# Reading a minibinder interface, mutant by mutant

The target is a putative restriction endonuclease domain-containing protein from Bacteroidota, possibly a single domain of it: MSTTVALSEYEIERGKPMPDKNHAFIQENLLFLIKLMYREKYRVLPEVNLDLPVRERIPDLAIYPMMKFVPDENEIRMKQAPLCAIEILSAKQDLSELMTKRAEYFTGGVLSYWLVLPALYTIYVFSSPTEYQIFSGKDKLYDAKLDIELNLEEVFQ

The starting design is a 92-residue minibinder: SDDEFFEEAKPVLDENEQFRALYESFSDQDEFLEYVREFVREAGLSLDEIRLLLEANSFGTYLFPFMLLKYDGIDTEDLVKEVRERVEKLSQ

The target's site combines a helical stretch bearing Leu95, Leu98, Met99 and Arg102, strands bearing Leu117, Tyr124 and Tyr132, a turn of helix at Ala119 and Leu120, and a loop from Leu89 to Asp94. All structures and effects on binding here are computed, not measured.

Each mutant is built on the running best and compared with it, and substitutions always refer to the binder.

## 1. p.Gln18Tyr

Is p.Gln18Tyr a favourable change for binding the target?

Prediction: Neutral, neither favourable nor harmful. In helix 2, Gln18 only grazes target Ala119, Leu120 and Tyr121. Tyrosine packs against Tyr121, but this aromatic pairing apparently adds little, so the starting design remains the running best.

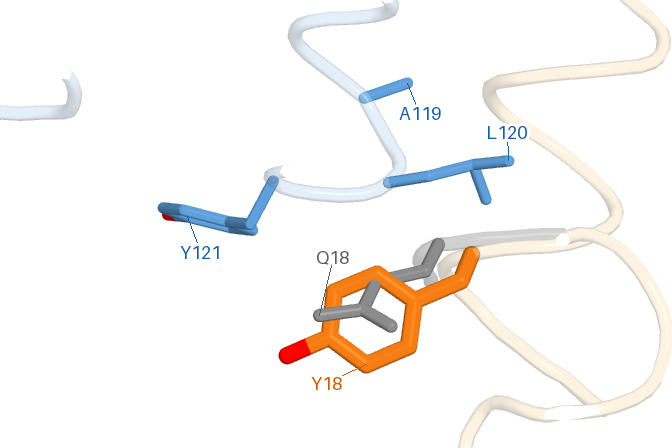
The p.Gln18Tyr substitution, old side chain gray and new one orange, with target Ala119, Leu120 and Tyr121 in blue. Dashes in these pictures mark polar contacts in a single prediction; some don't hold up in repeat predictions, and the text doesn't count them.

## 2. p.Ser27Tyr/p.Asp72Glu

Is p.Ser27Tyr/p.Asp72Glu a gain-of-affinity pair?

Prediction: No, affinity is about unchanged. Loop residue 27 keeps its backbone hydrogen bond to target Gln93, while its new ring rests on Lys92 and Gln93. In helix 5, glutamate preserves aspartate's salt bridge to target Arg102. Both original links survive, which may explain the tie. Neither substitution is kept.

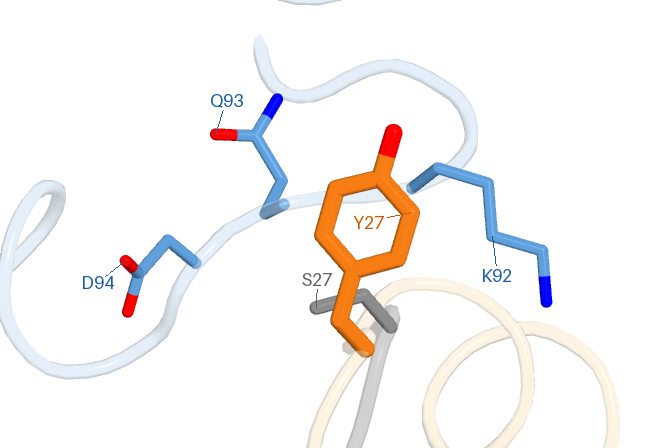
The p.Ser27Tyr substitution beside target Lys92, Gln93 and Asp94.

## 3. p.Asn57Gly/p.Tyr71Phe

True or false: p.Asn57Gly/p.Tyr71Phe would boost affinity.

Prediction: False; affinity stays level. Loop position 57 has no lasting target contact before or after. In helix 5, phenylalanine lies against target Ser96, Met99 and Thr100 just as tyrosine does, suggesting the hydroxyl is dispensable. The running best stands.

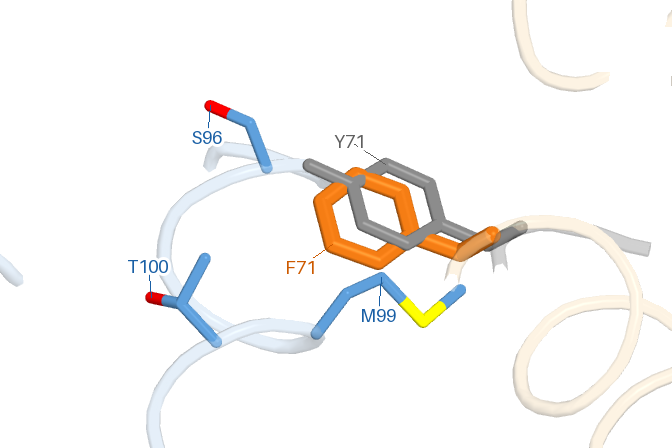
The p.Tyr71Phe substitution with target Ser96, Met99 and Thr100.

## 4. p.Glu24Ala

Does p.Glu24Ala impair binding?

Prediction: No; binding is left intact. Glu24 in helix 2 merely brushes target Lys92, and alanine loses that touch. Despite their opposite charges, the pair seems to contribute little. Alanine is not adopted.

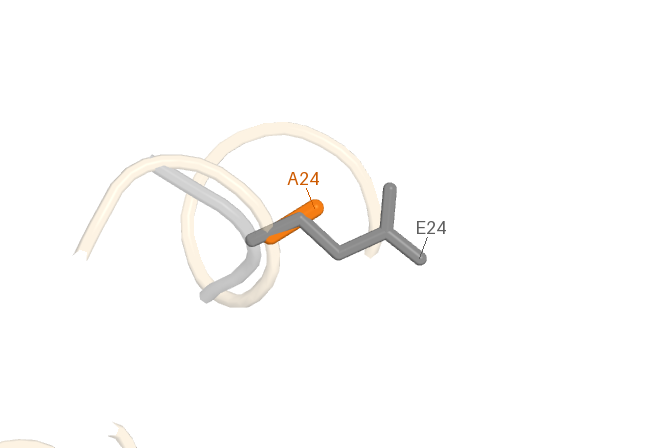
The p.Glu24Ala substitution, with no target residue near enough to draw.

## 5. p.Leu22Phe

Will p.Leu22Phe let the binder engage the target more strongly?

Prediction: Yes, more strongly. Leu22 in helix 2 packs only against target Leu120, whereas phenylalanine also reaches Leu89 and Leu117. The broader nonpolar side chain plausibly covers this leucine cluster better. This mutant becomes the running best.

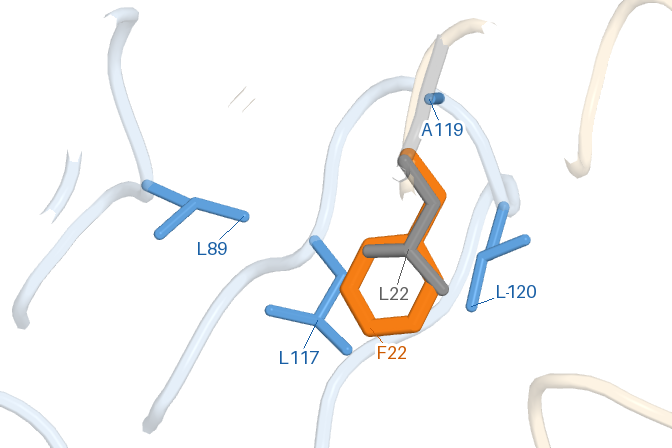
The p.Leu22Phe substitution among target Leu89, Leu117, Ala119 and Leu120.

## 6. p.Ile50Val

Could you say whether p.Ile50Val favours binding?

Prediction: It is neutral. Neither side chain at this helix 4 position holds a contact with the target, so trimming one carbon probably leaves the interface undisturbed. Ile50 stays.

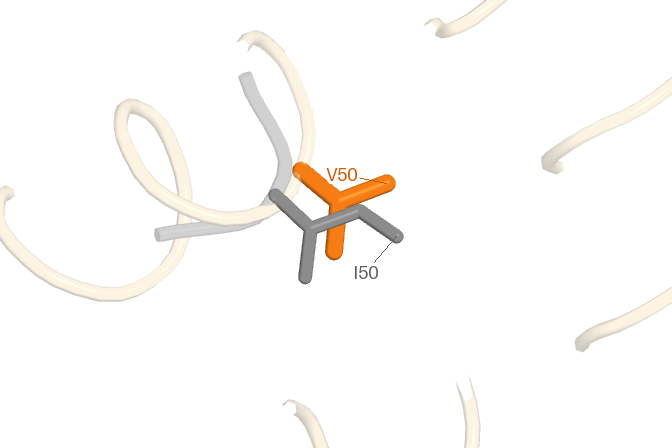
The p.Ile50Val substitution, with no target residue within drawing range.

## 7. p.Glu24Asn/p.Leu68Ile

Does p.Glu24Asn/p.Leu68Ile bring a gain of affinity?

Prediction: No, it reduces affinity sharply. In the running best, Glu24 has no persistent target contact, while Leu68 in helix 5 sits against target Met99 and Phe126. The mutant cannot be placed reliably on the target, so there are no new contacts to interpret. Asparagine and isoleucine both favour helices less than the residues they replace, but blame cannot be apportioned. The pair is dropped.

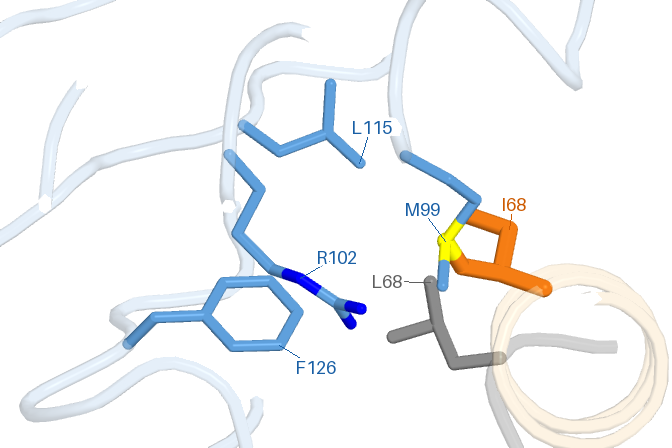
The p.Leu68Ile substitution with target Met99, Arg102, Leu115 and Phe126.

## 8. p.Asn57Trp/p.Phe64Asn

True or false: p.Asn57Trp/p.Phe64Asn would raise affinity.

Prediction: False; affinity falls steeply. In the running best, Asn57 hydrogen-bonds to the backbone of target Leu120, and Phe64 in helix 5 nestles among target Leu98, Leu115, Leu117 and Tyr124. The mutant has no trustworthy bound arrangement and is discarded. A small polar amide is likely a poor filler for that hydrophobic pocket, though the bulky tryptophan could also interfere.

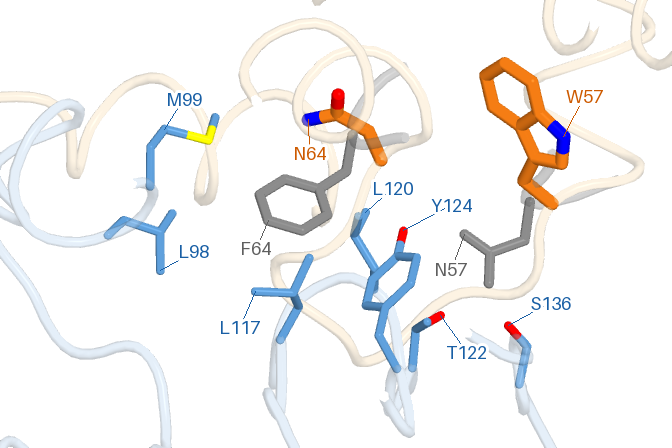
The p.Asn57Trp/p.Phe64Asn mutant laid onto the earlier design's pose, with target residues including Leu98, Leu117, Leu120 and Tyr124.

## 9. p.Ala21Met/p.Ser25Gly

Does p.Ala21Met/p.Ser25Gly weaken binding?

Prediction: Yes, binding is impaired. In helix 2, Ala21 skims target Ala119, and methionine adds only a faint touch on target Asn22. Glycine retains Ser25's backbone hydrogen bonds to target Lys92 and Gln93. These contacts do not explain the loss, although glycine might loosen the helix. Neither substitution is retained.

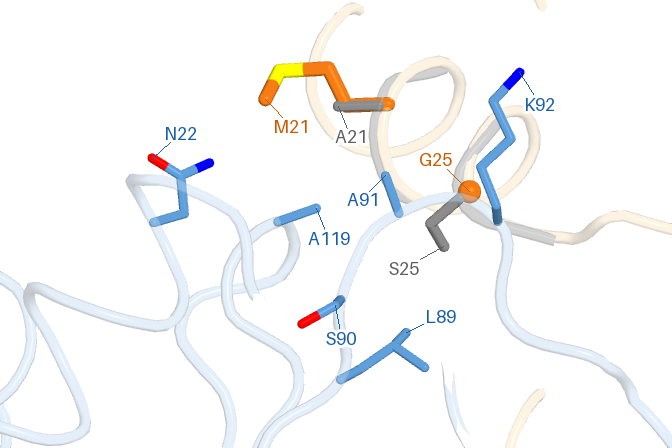
The p.Ala21Met/p.Ser25Gly substitutions near target Asn22, Leu89, Lys92 and Ala119.

## 10. p.Gly60Val

Will p.Gly60Val strengthen the binder's hold?

Prediction: No, it holds far less strongly. Gly60 in helix 5 lightly touches target Leu120 and Tyr124. Valine packs on Leu120, but the binder shifts: its Phe22 leaves target Leu117, and its Ser27 loses contacts with target Lys92 and Gln93. There seems to be too little room for a branched side chain, and glycine stays.

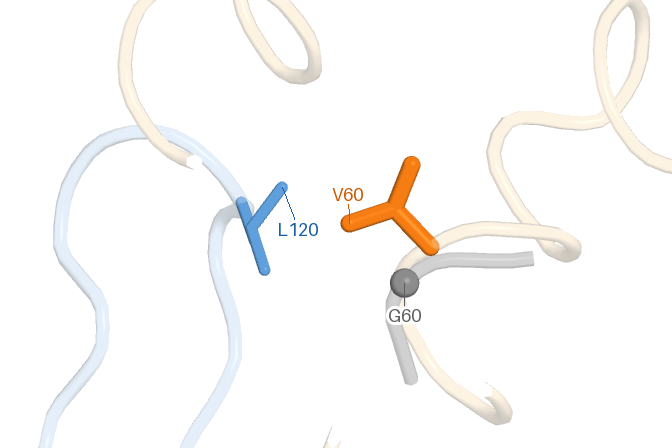
The p.Gly60Val substitution beside target Leu120.

## 11. p.Phe22Tyr/p.Ser25Tyr

Would p.Phe22Tyr/p.Ser25Tyr be favourable for binding?

Prediction: No, strongly unfavourable. Tyr25 keeps its backbone bonds, spreads over target Leu89, Ser90 and Leu117 through Leu120, and hydrogen-bonds to the Ala119 backbone. Binder residue 22, however, gives up Leu89 and Leu117, keeping only Leu120. The two rings may compete for one patch, or the hydroxyl at 22 may suit it poorly. Despite the added contacts, the pair is rejected.

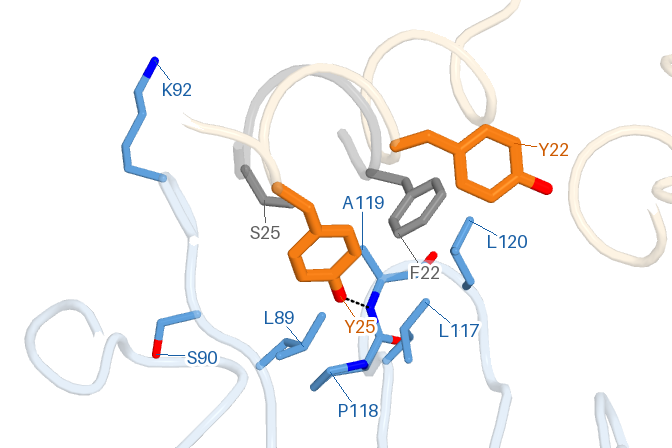
The p.Phe22Tyr/p.Ser25Tyr substitutions with target residues including Leu89, Leu117, Ala119 and Leu120.

## 12. p.Phe26Tyr

Is p.Phe26Tyr a gain-of-affinity substitution?

Prediction: No, it reduces affinity. Loop residue Phe26 packs against target Gln93, Leu95 and Leu98, while tyrosine keeps only the leucines. A hydroxyl may be costly in such nonpolar surroundings, since it needs water or a hydrogen-bond partner. Phe26 remains.

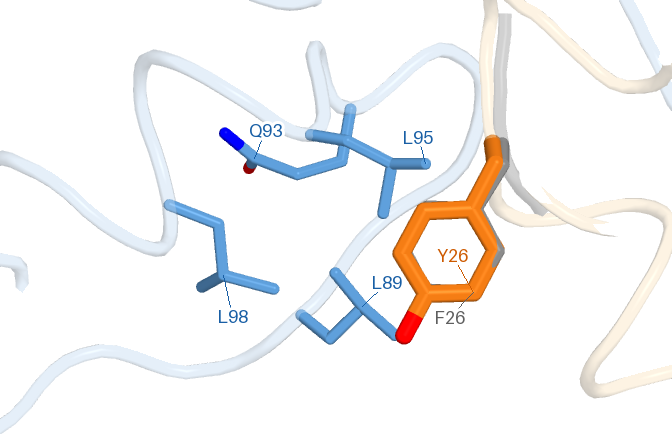
The p.Phe26Tyr substitution with target Leu89, Gln93, Leu95 and Leu98.

## 13. p.Phe22Arg

True or false: p.Phe22Arg would increase affinity.

Prediction: False; affinity drops greatly. Of the three target leucines that phenylalanine reaches, arginine retains only Leu120, and binder Asn57 loses its hydrogen bond to that residue's backbone. Leucine at 22 also reaches only Leu120, so placing a charge against a nonpolar patch is probably an additional cost. The running best keeps Phe22.

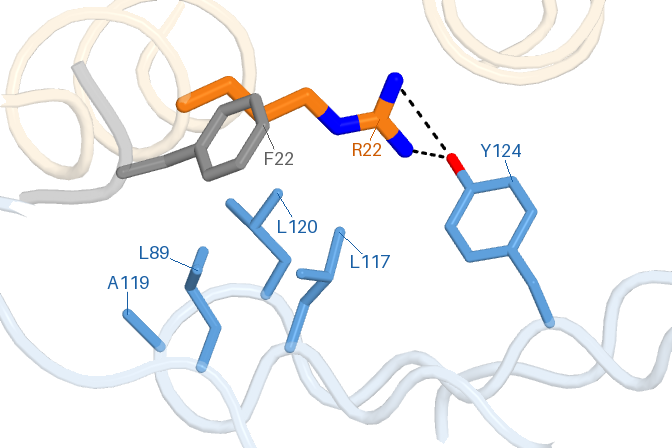
The p.Phe22Arg substitution near target Leu89, Leu117, Ala119, Leu120 and Tyr124.

## 14. p.Pro65Asn/p.Leu68Ile

Does p.Pro65Asn/p.Leu68Ile impair binding?

Prediction: No, it improves binding greatly. In helix 5, Pro65 rests on target Tyr124 and Tyr132, whereas asparagine both packs against Tyr124 and hydrogen-bonds to it. Residue 68 keeps target Met99 but trades Phe126 for Tyr124 and Tyr132. Elsewhere, binder Ala21 settles onto target Ala119, while Phe22 releases target Leu89 and Leu117.

The new hydrogen bond, repacking and removal of a helix-straining proline could all contribute. Neither substitution is tested alone, and Ile68 also appears in the much poorer mutant 7, so the credit belongs to the pair. It joins Phe22 in the new running best.

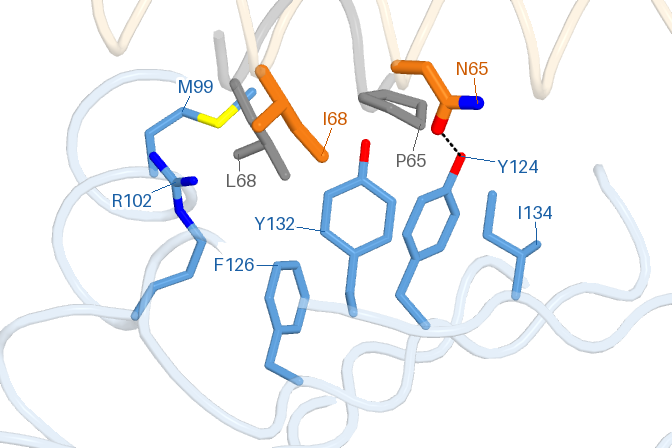
The p.Pro65Asn/p.Leu68Ile substitutions with target residues including Met99, Tyr124, Phe126 and Tyr132.

## 15. p.Ser27Tyr/p.Met67Ala

Will p.Ser27Tyr/p.Met67Ala let the binder engage more strongly?

Prediction: No, less strongly. Tyr27 keeps serine's packing on target Lys92 and its backbone bond to Gln93, but loses a further hydrogen bond to the Gln93 backbone. In helix 5, Met67 packs on target Leu95, whereas alanine just grazes Met99. Since Tyr27 is tolerated in mutant 2, the lost methionine is the likelier cause, though it is not isolated. Both are set aside.

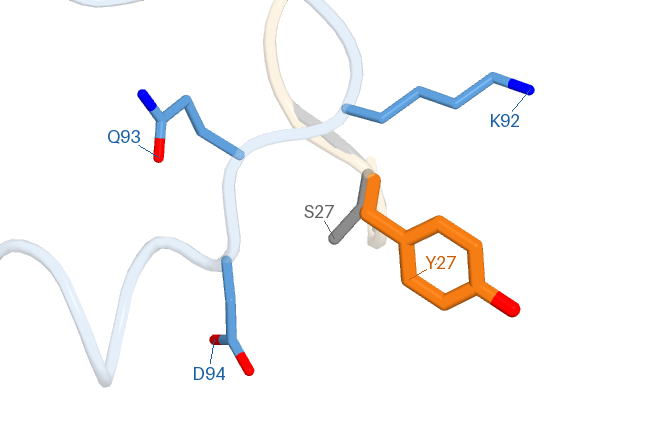
The p.Ser27Tyr substitution alongside target Lys92, Gln93 and Asp94.

## 16. p.Ser27Ala

Is p.Ser27Ala a favourable change?

Prediction: Neither favourable nor harmful. Alanine keeps the packing on target Lys92 and the backbone bond to Gln93. The further hydrogen bond made by serine disappears, apparently at little cost, which suggests this position works mainly through its backbone. Ser27 stays.

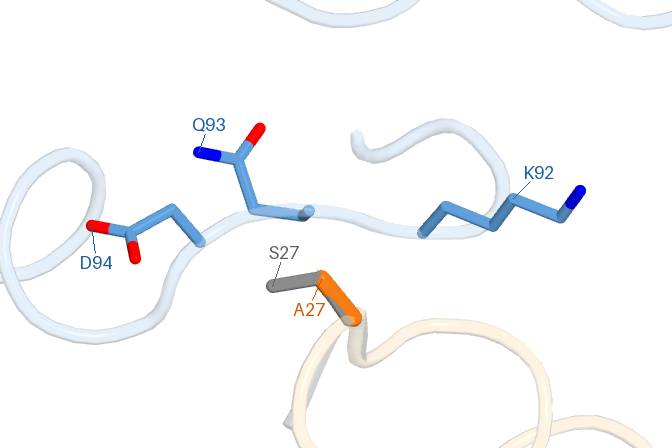
The p.Ser27Ala substitution next to target Lys92, Gln93 and Asp94.

## What this target wants

The overall best carries p.Leu22Phe/p.Pro65Asn/p.Leu68Ile and is predicted to bind far better than the start, with a confidently modelled interface: SDDEFFEEAKPVLDENEQFRAFYESFSDQDEFLEYVREFVREAGLSLDEIRLLLEANSFGTYLFNFMILKYDGIDTEDLVKEVRERVEKLSQ

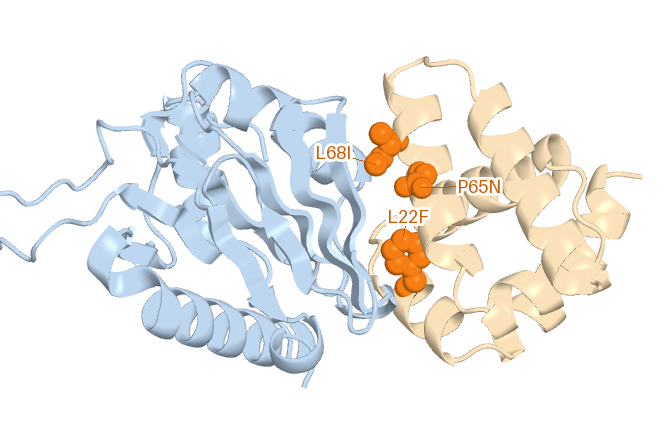
The whole final complex, target pale blue and binder pale orange, with side chains that differ from the start as orange spheres.

The predictions favour nonpolar packing from binder helices 2 and 5 and the loop after helix 2. Phenylalanine is preferred at binder position 22, which ends up against target Ala119 and Leu120, and at 26, against target Leu95. Binder Phe64 fills the pocket of target Leu98, Met99, Leu115, Leu117 and Tyr124, and Met67 covers target Leu95. Both look worth keeping, although each is replaced only in a double mutant.

Binder Asn65 and Ile68 are favoured together, supplying a hydrogen bond and packing at target Tyr124. Backbone bonds from binder residues 25 and 27 hold target Lys92 and Gln93. Either aromatic tried at binder 71 and either acid at 72, opposite target Arg102, appears acceptable, while the changes at 18 and 50 offer little.

The predictions argue against valine's bulk at binder Gly60, a charge at 22, a hydroxyl at 26, and tyrosines at both 22 and 25. On this surface, added contacts alone do not bring a predicted gain; room and matching chemistry seem to matter more.